Substitutions in a minibinder directed at a Chloroflexota PIG-L family deacetylase

The starting design was a 71-residue minibinder that laid two helices against a patch of loop and helix on its target, a PIG-L family deacetylase from Chloroflexota.

Target sequence: MVEIITDPPGRVLIVTPHPDDAEGGCGGTMGKWVKESGTQIVVLMCTNGDKGTSDRDLDPETLAGIREIEQNNASNVLGVQGVVFLGYPDGTLEDSYRYRGEVVREIRRHRPEIIFGIDPYRSISHTHRDHRMSGQVALDAAFTYAWSPLHYPEQIIEEGLSPHMVNEAYLWGTETPDVFIDVEDYLELKADSLSAHASQMQRRTPEDRLRRIKEGTGKQGELVGLKHAEGFRRIQFQLGTTSWAMLHR

Starting design: SKYDGMTPAEKKAKRQKLLNALAELEIMLAQLEALAASPEISGADRAQTERDIAELKEIIRRVKQSIELLG

Here is the predicted structure of the unmutated complex.
């Protein structure tokens, strides 16, 4: 059923396809959990966003460099512990052994209780391929691959990482949110984090951005009797399985 | 060795990470061995668990080798 989350986790990994996507989806939650609870958040930035412009004279390598700086700035606004850049070009994510292994490594390295991703599964809408690939890979990396020492064993044997079991995933951009976080006091912080992505601020004023955030979070809040909320679809990785089956599969 | 480019401080930190990983793997091995000994699982599940135990023992052996190379 629907739930308002009031007990934040200690450690979070956010698996996000393009610069600014996470700030748009969960920026209020990130800021709230850091400020109120000291939640340690790492952002795993899967692509470099190098095609996110209508300026035909801006080359992809230059844009990628700009967006890396912007992502670090946005993460600093929110108090994020760090950003890991995988450096894939915009539009190129695939459900592959290598890319999944890179996500597994960051799960094992940062040992999150909860991962965030963009919902890859839609019933009535379609979304960018990178959104679908990153969301799907994040779920798969967290389910089985990160907690089984039989998968990607060189991360354990050579890198000294340990198996890790993520409890849950929270998926933003979902058609069917079932968990909500009250973000009423964090709307300006969310707006500030988005404004750090200066290359993406075409034609928008700070007032317009805050207005749009209030509208979007207001619609989510209405679902659960809050003024402003961020909603997510929750995936519980252990639901319907035994702990033993999860330890060695 | 594959660790020859590391400083003494880096080697010490990596060795400690491997020791921590080894401790977790030994706990998992004990859990799998208890499962394989249980009368509550099917013969097919027992056979799969025994294969997983063999693979985990090899991973543990290789972790111990990495620790030795760093010592």
């Amino acid at each position: 059923m629907v739930e308002i989350i009031t007990d934040p986790p200690g450690r979070v990994l956010i698996v996000t396809p393009h610069p600014d996507d996470a700030e748009g989806g969960c920026g209020g939650t990130m800021g709230k959990w850091v400020k109120e609870s000291g939640t340690q958040i790492v952002v795993l930035m899967c692509t470099n966003g190098d095609k996110g412009t209508s300026d035909r004279d801006l080359d992809p390598e230059t844009l990628a460099g700009i967006r890396e700086i912007e992502q670090n700035n946005a993460s600093n606004v929110l108090g994020v512990q760090g950003v890991v850049f995988l450096g894939y070009p915009d539009g190129t994510l695939e459900d592959s052994y290598r890319y999944r292994g890179e996500v597994v490594r960051e799960i094992r390295r940062h040992r999150p209780e909860i991962i965030f991703g963009i919902d890859p599964y839609r019933s009535i809408s379609h979304t960018h391929r990178d959104h679908r690939m990153s969301g799907q890979v994040a779920l798969d990396a967290a389910f089985t691959y990160a907690w089984s020492p039989l998968h990607y064993p060189e991360q354990i044997i050579e890198e000294g990482l340990s198996p890790h079991m993520v409890n849950e995933a929270y998926l933003w951009g979902t058609e069917t949110p079932d968990v909500f976080i009250d973000v009423e006091d964090y709307l300006e912080l969310k707006a500030d984090s988005l404004s750090a992505h200066a290359s993406q601020m075409q034609r928008r004023t700070p007032e317009d951005r805050l207005r749009r955030i209030k509208e979007g979070t207001g619609k989510q809040g209405e679902l659960v009797g809050l003024k402003h909320a961020e909603g997510f679809r929750r995936i519980q990785f252990q639901l319907g399985t035994t702990s033993w089956a999860m330890l060695h599969r | 060795s594959k660790y020859d480019g590391m400083t003494p401080a880096e080697k010490k930190a990596k060795r400690q990470k491997l020791l921590n990983a080894l401790a977790e793997l030994e706990i998992m091995l004990a859990q799998l061995e208890a499962l394989a000994a249980s009368p509550e699982i099917s013969g097919a599940d027992r056979a799969q668990t025994e294969r997983d135990i063999a693979e985990l023992k090899e991973i543990i052996r290789r972790v111990k080798q990495s620790i030795e190379l760093l010592g």

The binder's first helix ran past target Gly160 and Ser162 and set Leu25 and Met28 against target Pro149 and Pro163. Its second helix covered target Leu150, Pro153 and Ile157, with Ile59 touching each. Binder Lys2, Glu24 and Arg62 formed salt bridges to target Glu158, Arg111 and Glu154, respectively. All structures and outcomes described here were computed, not measured.

1. Introducing tryptophan in place of Ile59 sharply decreased predicted affinity relative to the starting design, the first incumbent. Isoleucine had nestled among target Leu150, Pro153 and Ile157, whereas the variant could not be placed reliably on the target. The indole ring was probably too large for this hydrophobic site.

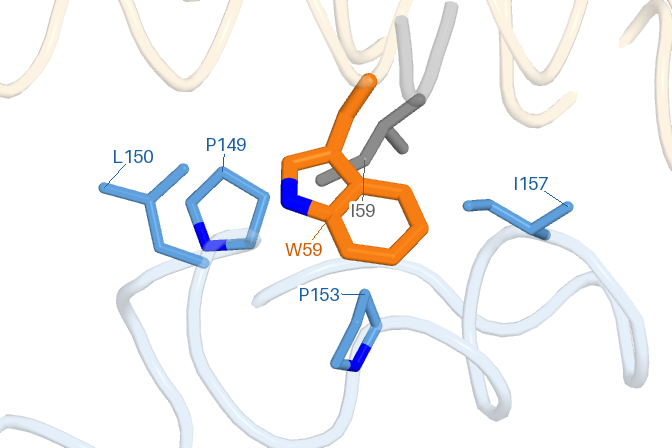
Tryptophan (orange) in place of Ile59 (gray), with target Pro149, Leu150, Pro153 and Ile157 (blue). In every panel, a dashed line is a polar contact in that particular model; only those that persist from model to model count as bonds in the text.

2. Methionine in place of Ala21, with leucine in place of Asp52, ranked far below the incumbent. Alanine had rested on target Ser162 and aspartate on target Leu150 and His248, but no dependable binding arrangement emerged for the variant. Crowding at position 21 was a plausible cause, although neither substitution was tested alone.

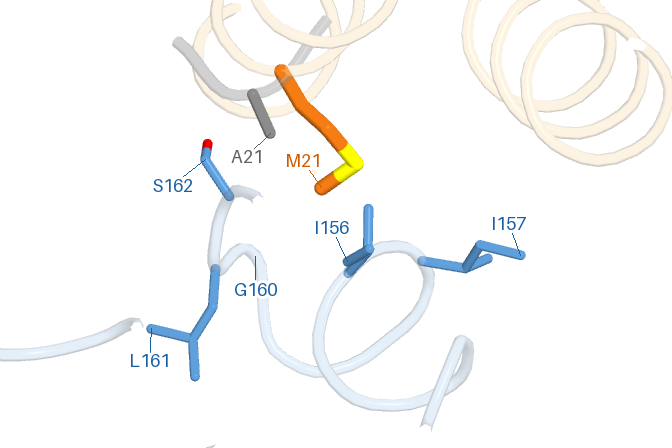
Methionine in place of Ala21, near target Ile156, Gly160, Leu161 and Ser162.

3. The variant with glutamine in place of Asp52 and leucine in place of Ile59 was predicted to bind worse than the incumbent. Glutamine kept the aspartate's contacts. Leucine retained target Ile157 but exchanged Leu150 and Pro153 for Pro149, and binder Ser66 lost its hydrogen bond to the Ile157 backbone. Shape may therefore have mattered at position 59, as well as hydrophobicity.

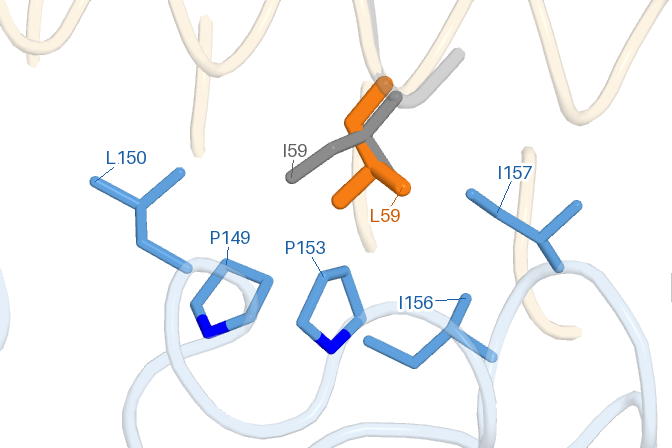
Leucine in place of Ile59, near target Pro149, Leu150, Pro153 and Ile157.

4. The binder bearing phenylalanine in place of Leu25 was predicted to engage the target far less tightly than the incumbent. Leucine had fitted against target Pro149 and Pro163; with phenylalanine, the binder's position became uncertain. These rigid prolines presumably left little room for an aromatic ring.

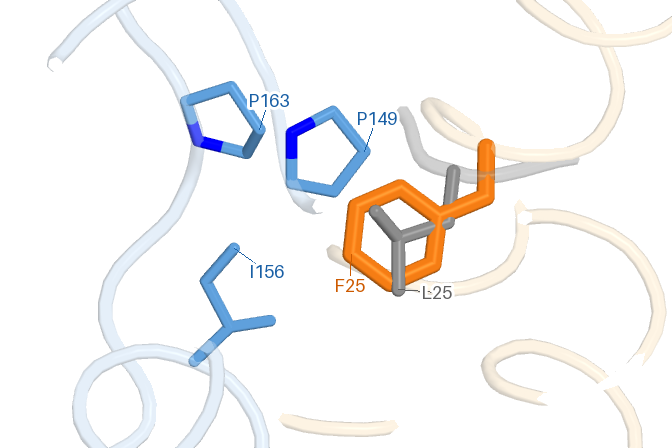
Phenylalanine in place of Leu25, near target Pro149, Ile156 and Pro163.

5. Introducing asparagine in place of Asp52 left predicted affinity about the same. The amide, on the second helix, stayed against target Leu150 and traded His248 for packing and a backbone hydrogen bond with target Met246. The exchange apparently balanced out, and the incumbent was retained.

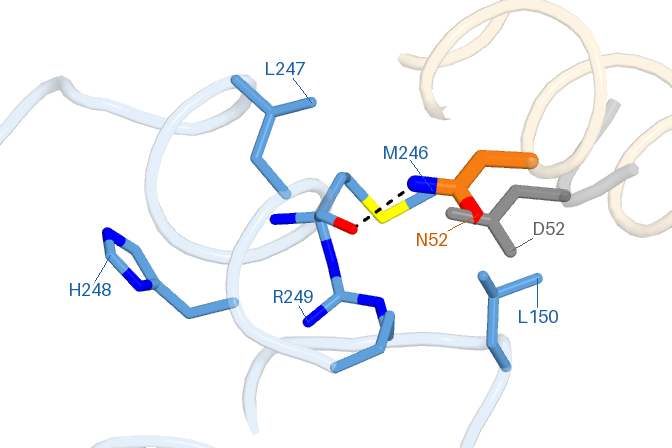
Asparagine in place of Asp52, near target Leu150, Met246 and His248.

6. Compared with the incumbent, tyrosine in place of Arg62 ranked lower. The ring preserved packing against target Ile157 but could not reproduce the salt bridge to target Glu154, suggesting that positive charge was useful at this point on the second helix.

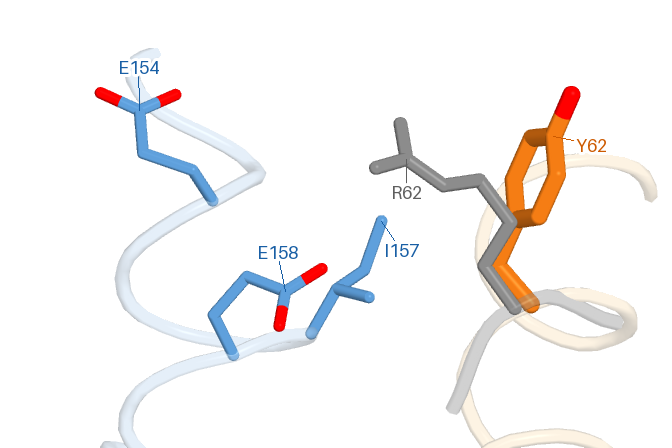
Tyrosine in place of Arg62, near target Glu154, Ile157 and Glu158.

7. The variant with arginine in place of Leu25 and glutamate in place of Ile59 was predicted to bind far worse. The original residues had covered target Pro149, Pro163, Leu150, Pro153 and Ile157, and no credible complex was obtained with their replacements. Burying charges on this nonpolar surface was probably costly.

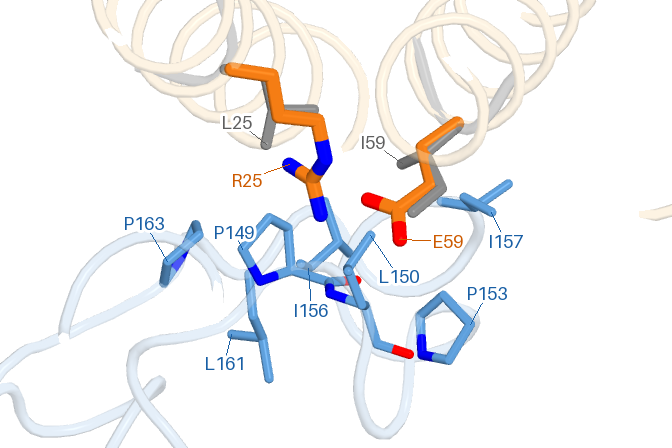
Arginine in place of Leu25 and glutamate in place of Ile59, overlaid on the incumbent's pose near target Pro149, Leu150, Ile157 and Pro163.

8. The binder bearing arginine in place of Lys14 and glycine in place of Gln31 was predicted to engage the target more tightly, and became the incumbent. Lysine had hydrogen-bonded to the backbone of target Glu159; arginine lay against that residue and bonded to the Glu158 backbone. Position 31, also on the first helix, only grazed the target in either form. Binder Tyr3 and Glu24 gained hydrogen bonds to the target's Glu158 backbone and Ser162, respectively, while binder Asp52 left target His248. Arginine's reach may have helped, but its contribution was not isolated.

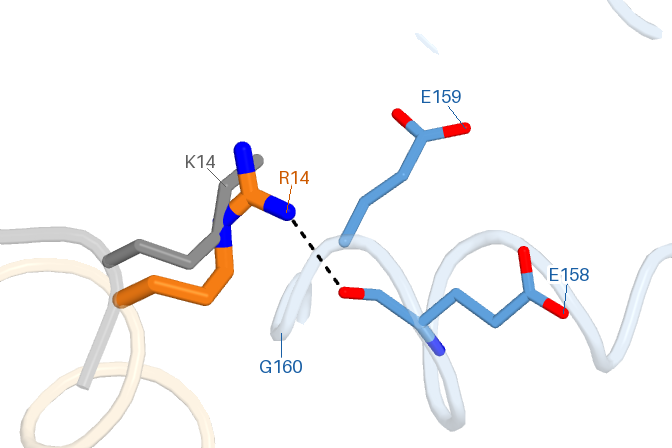
Arginine in place of Lys14, near target Glu158, Glu159 and Gly160.

9. Introducing arginine in place of Leu18 and glycine in place of Glu24 greatly decreased predicted affinity. Arginine gave up packing against target Ile157 and Gly160 for a hydrogen bond to the Glu158 backbone, while binder Lys2, Tyr3 and Arg14 lost contacts with Glu158. Glycine removed the salt bridge to target Arg111 and the bond to Ser162, and may also have loosened the first helix.

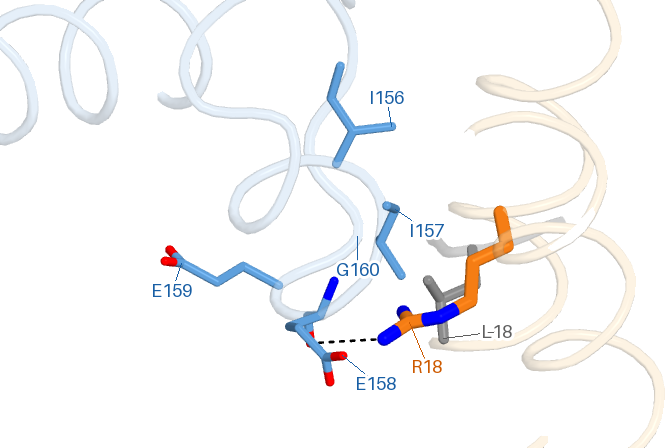
Arginine in place of Leu18, near target Ile157, Glu158 and Gly160.

10. Aspartate in place of Lys17 ranked above the incumbent and was carried forward. Both side chains lay against target Gly160, so the contacts did not explain the gain. One possibility was reduced repulsion within a stretch of the first helix rich in lysine and arginine.

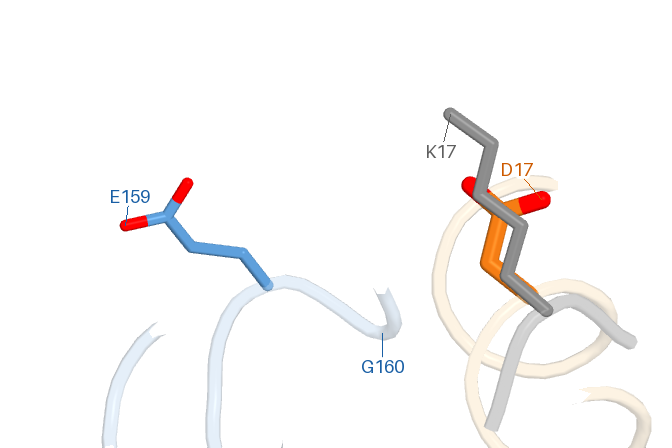
Aspartate in place of Lys17, near target Glu159 and Gly160.

11. The variant with arginine in place of Lys2 and isoleucine in place of Ala21 was predicted to bind worse. Arginine still touched target Glu158 but formed no salt bridge. Isoleucine pressed on target Ile156, Gly160, Leu161 and Ser162, which alanine had only brushed. Binder Asp17 and Leu18 lost contact with Gly160, and Tyr3 lost its hydrogen bond, so the added bulk may have propped the helix away.

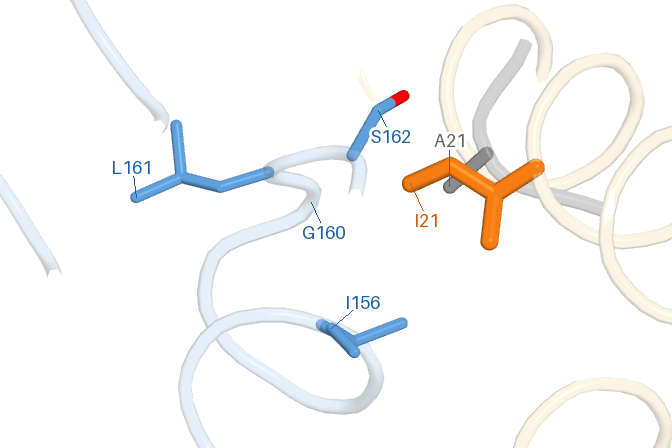
Isoleucine in place of Ala21, near target Ile156, Gly160, Leu161 and Ser162.

12. The binder bearing lysine in place of Asp17 and glycine in place of Ser66 was predicted to engage the target less tightly than the incumbent. Lysine, already the poorer choice in variant 10, still touched target Gly160, while glycine removed the hydrogen bond to the backbone of target Ile157. At target Glu158, a new salt bridge from binder Arg62 accompanied the loss of Lys2 packing and the Tyr3 bond.

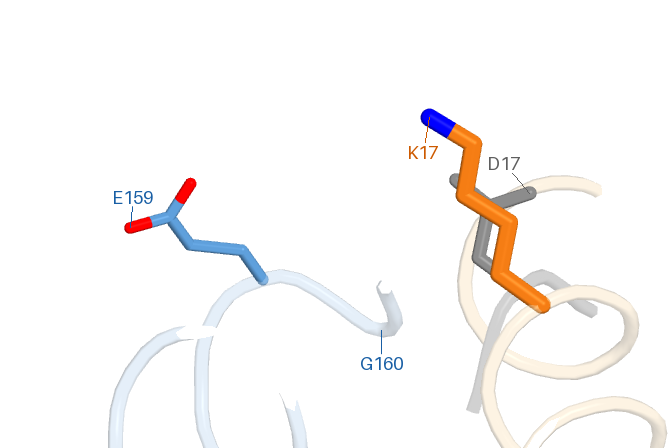
Lysine in place of Asp17, near target Glu159 and Gly160.

13. Introducing histidine in place of Leu18 and glutamine in place of Glu55 increased predicted affinity, and both were kept. Histidine preserved the contact with target Gly160 and added a hydrogen bond to the Ile157 backbone, while binder Ala21 settled against target Ser162. Glutamine, like glutamate, lay on target Leu150. The new bond, the removal of charge beside that leucine, or both could have been responsible.

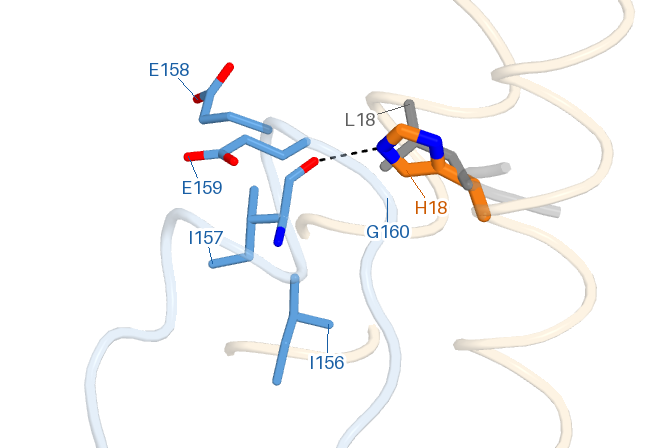
Histidine in place of Leu18, near target Ile157, Glu158 and Gly160.

14. Against the new incumbent, phenylalanine in place of Tyr3 with tyrosine in place of His18 ranked lower. Tyr18 bonded to the backbones of target Ile157 and Glu158, and binder Arg62 gained a salt bridge to Glu158. However, Phe3, lacking a hydroxyl, lost its hold on Glu158, and binder Lys2, Arg14 and Asp17 lost packing contacts. These losses apparently outweighed the gains.

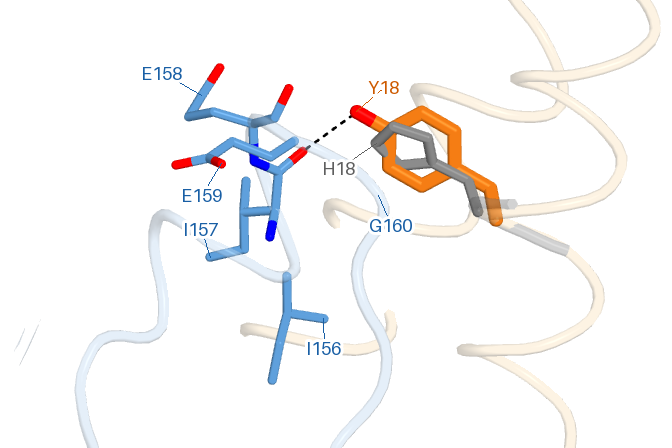
Tyrosine in place of His18, near target Ile157, Glu158 and Gly160.

15. The variant with valine in place of Met28 and lysine in place of Leu35 was predicted to bind about as well as the incumbent, and was not adopted. The shorter valine kept target Trp244 but no longer reached Pro149 or Pro163, and position 35 made no lasting contact in either form. New packing between binder Leu32 and target Leu247 may have compensated.

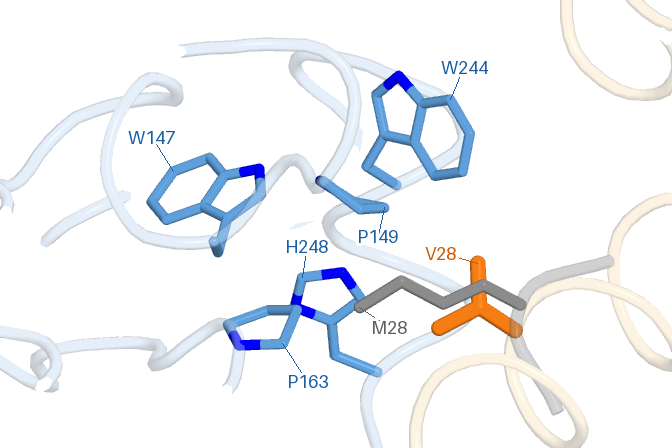
Valine in place of Met28, near target Pro149, Pro163 and Trp244.

16. The binder bearing tyrosine in place of Arg14 and asparagine in place of Arg62 was predicted to engage the target less tightly. The new residues still touched target Glu159 and Ile157, respectively, but the salt bridge to target Glu154 disappeared, as in variant 6, and was a likely cause. Binder Ala21 also left target Ser162, and added contacts from binder His18 and Asp52 did not make up the difference.

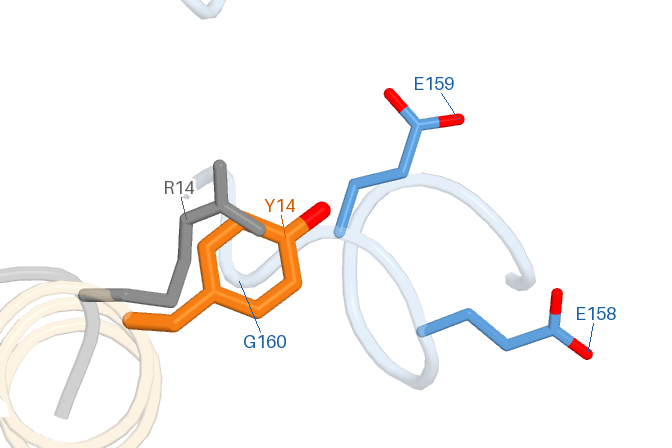
Tyrosine in place of Arg14, near target Glu158, Glu159 and Gly160.

17. Introducing glutamine in place of Tyr3 and isoleucine in place of Gln55 sharply decreased predicted affinity. Isoleucine stayed on target Leu150 and binder Leu32 gained target Leu247, but target Glu158 lost both its hydrogen bond from position 3 and its packing with binder Lys2. Loosening of the binder's N-terminal loop may have contributed, although the contacts did not explain so large a fall.

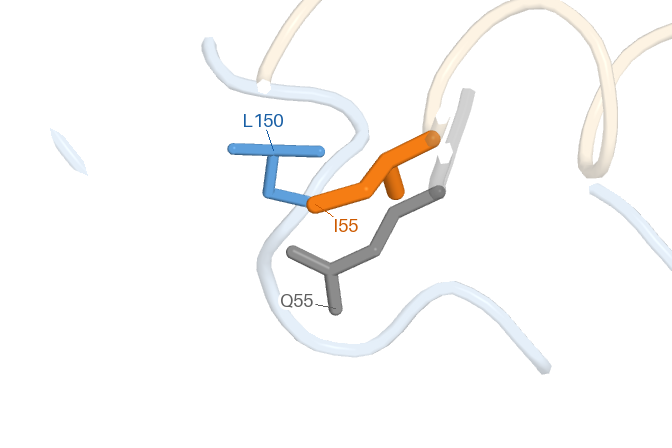
Isoleucine in place of Gln55, beside target Leu150.

18. Histidine in place of Tyr3, with tryptophan in place of Thr49, ranked below the incumbent. Threonine had made no stable contact from the second helix, whereas tryptophan reached target His248, as did binder Asp52. His3, however, did not maintain the bond to the target's Glu158 backbone, and binder His18 exchanged its hydrogen bond to target Ile157 for packing. The added packing seemed not to offset the lost bonds.

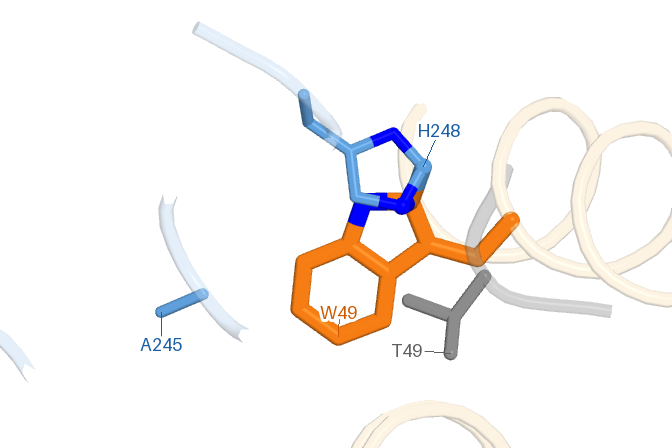
Tryptophan in place of Thr49, near target Ala245 and His248.

The best design overall was variant 13, which ranked far above the start and had a confidently predicted interface. It carried arginine in place of Lys14, aspartate in place of Lys17, histidine in place of Leu18, glycine in place of Gln31 and glutamine in place of Glu55.

Final design: SKYDGMTPAEKKARRQDHLNALAELEIMLAGLEALAASPEISGADRAQTERDIAQLKEIIRRVKQSIELLG

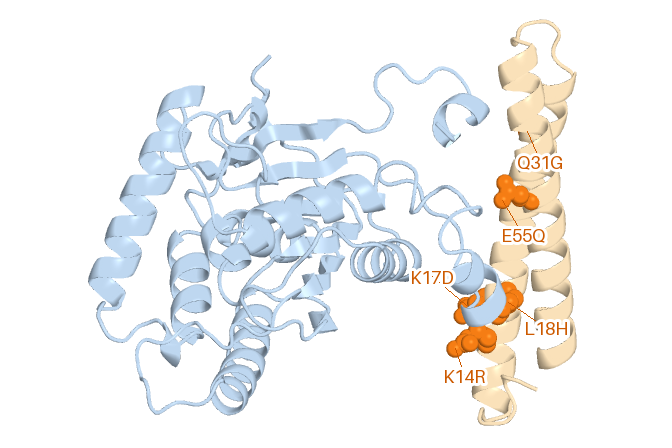
The final complex, with the target in pale blue, the binder in pale orange and side chains that differ from the start as orange spheres.

For this target, the predictions favored a closely fitted aliphatic core: binder Leu25 against target Pro149 and Pro163, and binder Ile59 against target Leu150, Pro153 and Ile157, flanked by binder Met28, Leu56 and Val63. Around it, they favored side chains able to hydrogen-bond to the target backbone, with Tyr3 reaching Glu158 and both His18 and Ser66 reaching Ile157. A positive charge at binder position 62 suited target Glu154, and aspartate was preferred to lysine at position 17. Support for binder Lys2, Tyr3, Arg14, His18, Glu24, Gln55, Ser66 and a small residue at position 21 came only from paired substitutions.

Asparagine at binder position 52 was tolerated, as was valine at position 28 in the one pairing tried. The predictions disfavored aromatic rings at positions 25 and 59, charges at both together, and variants that enlarged Ala21, replaced Tyr3 or broke the salt bridges to target Arg111, Glu154 or Glu158.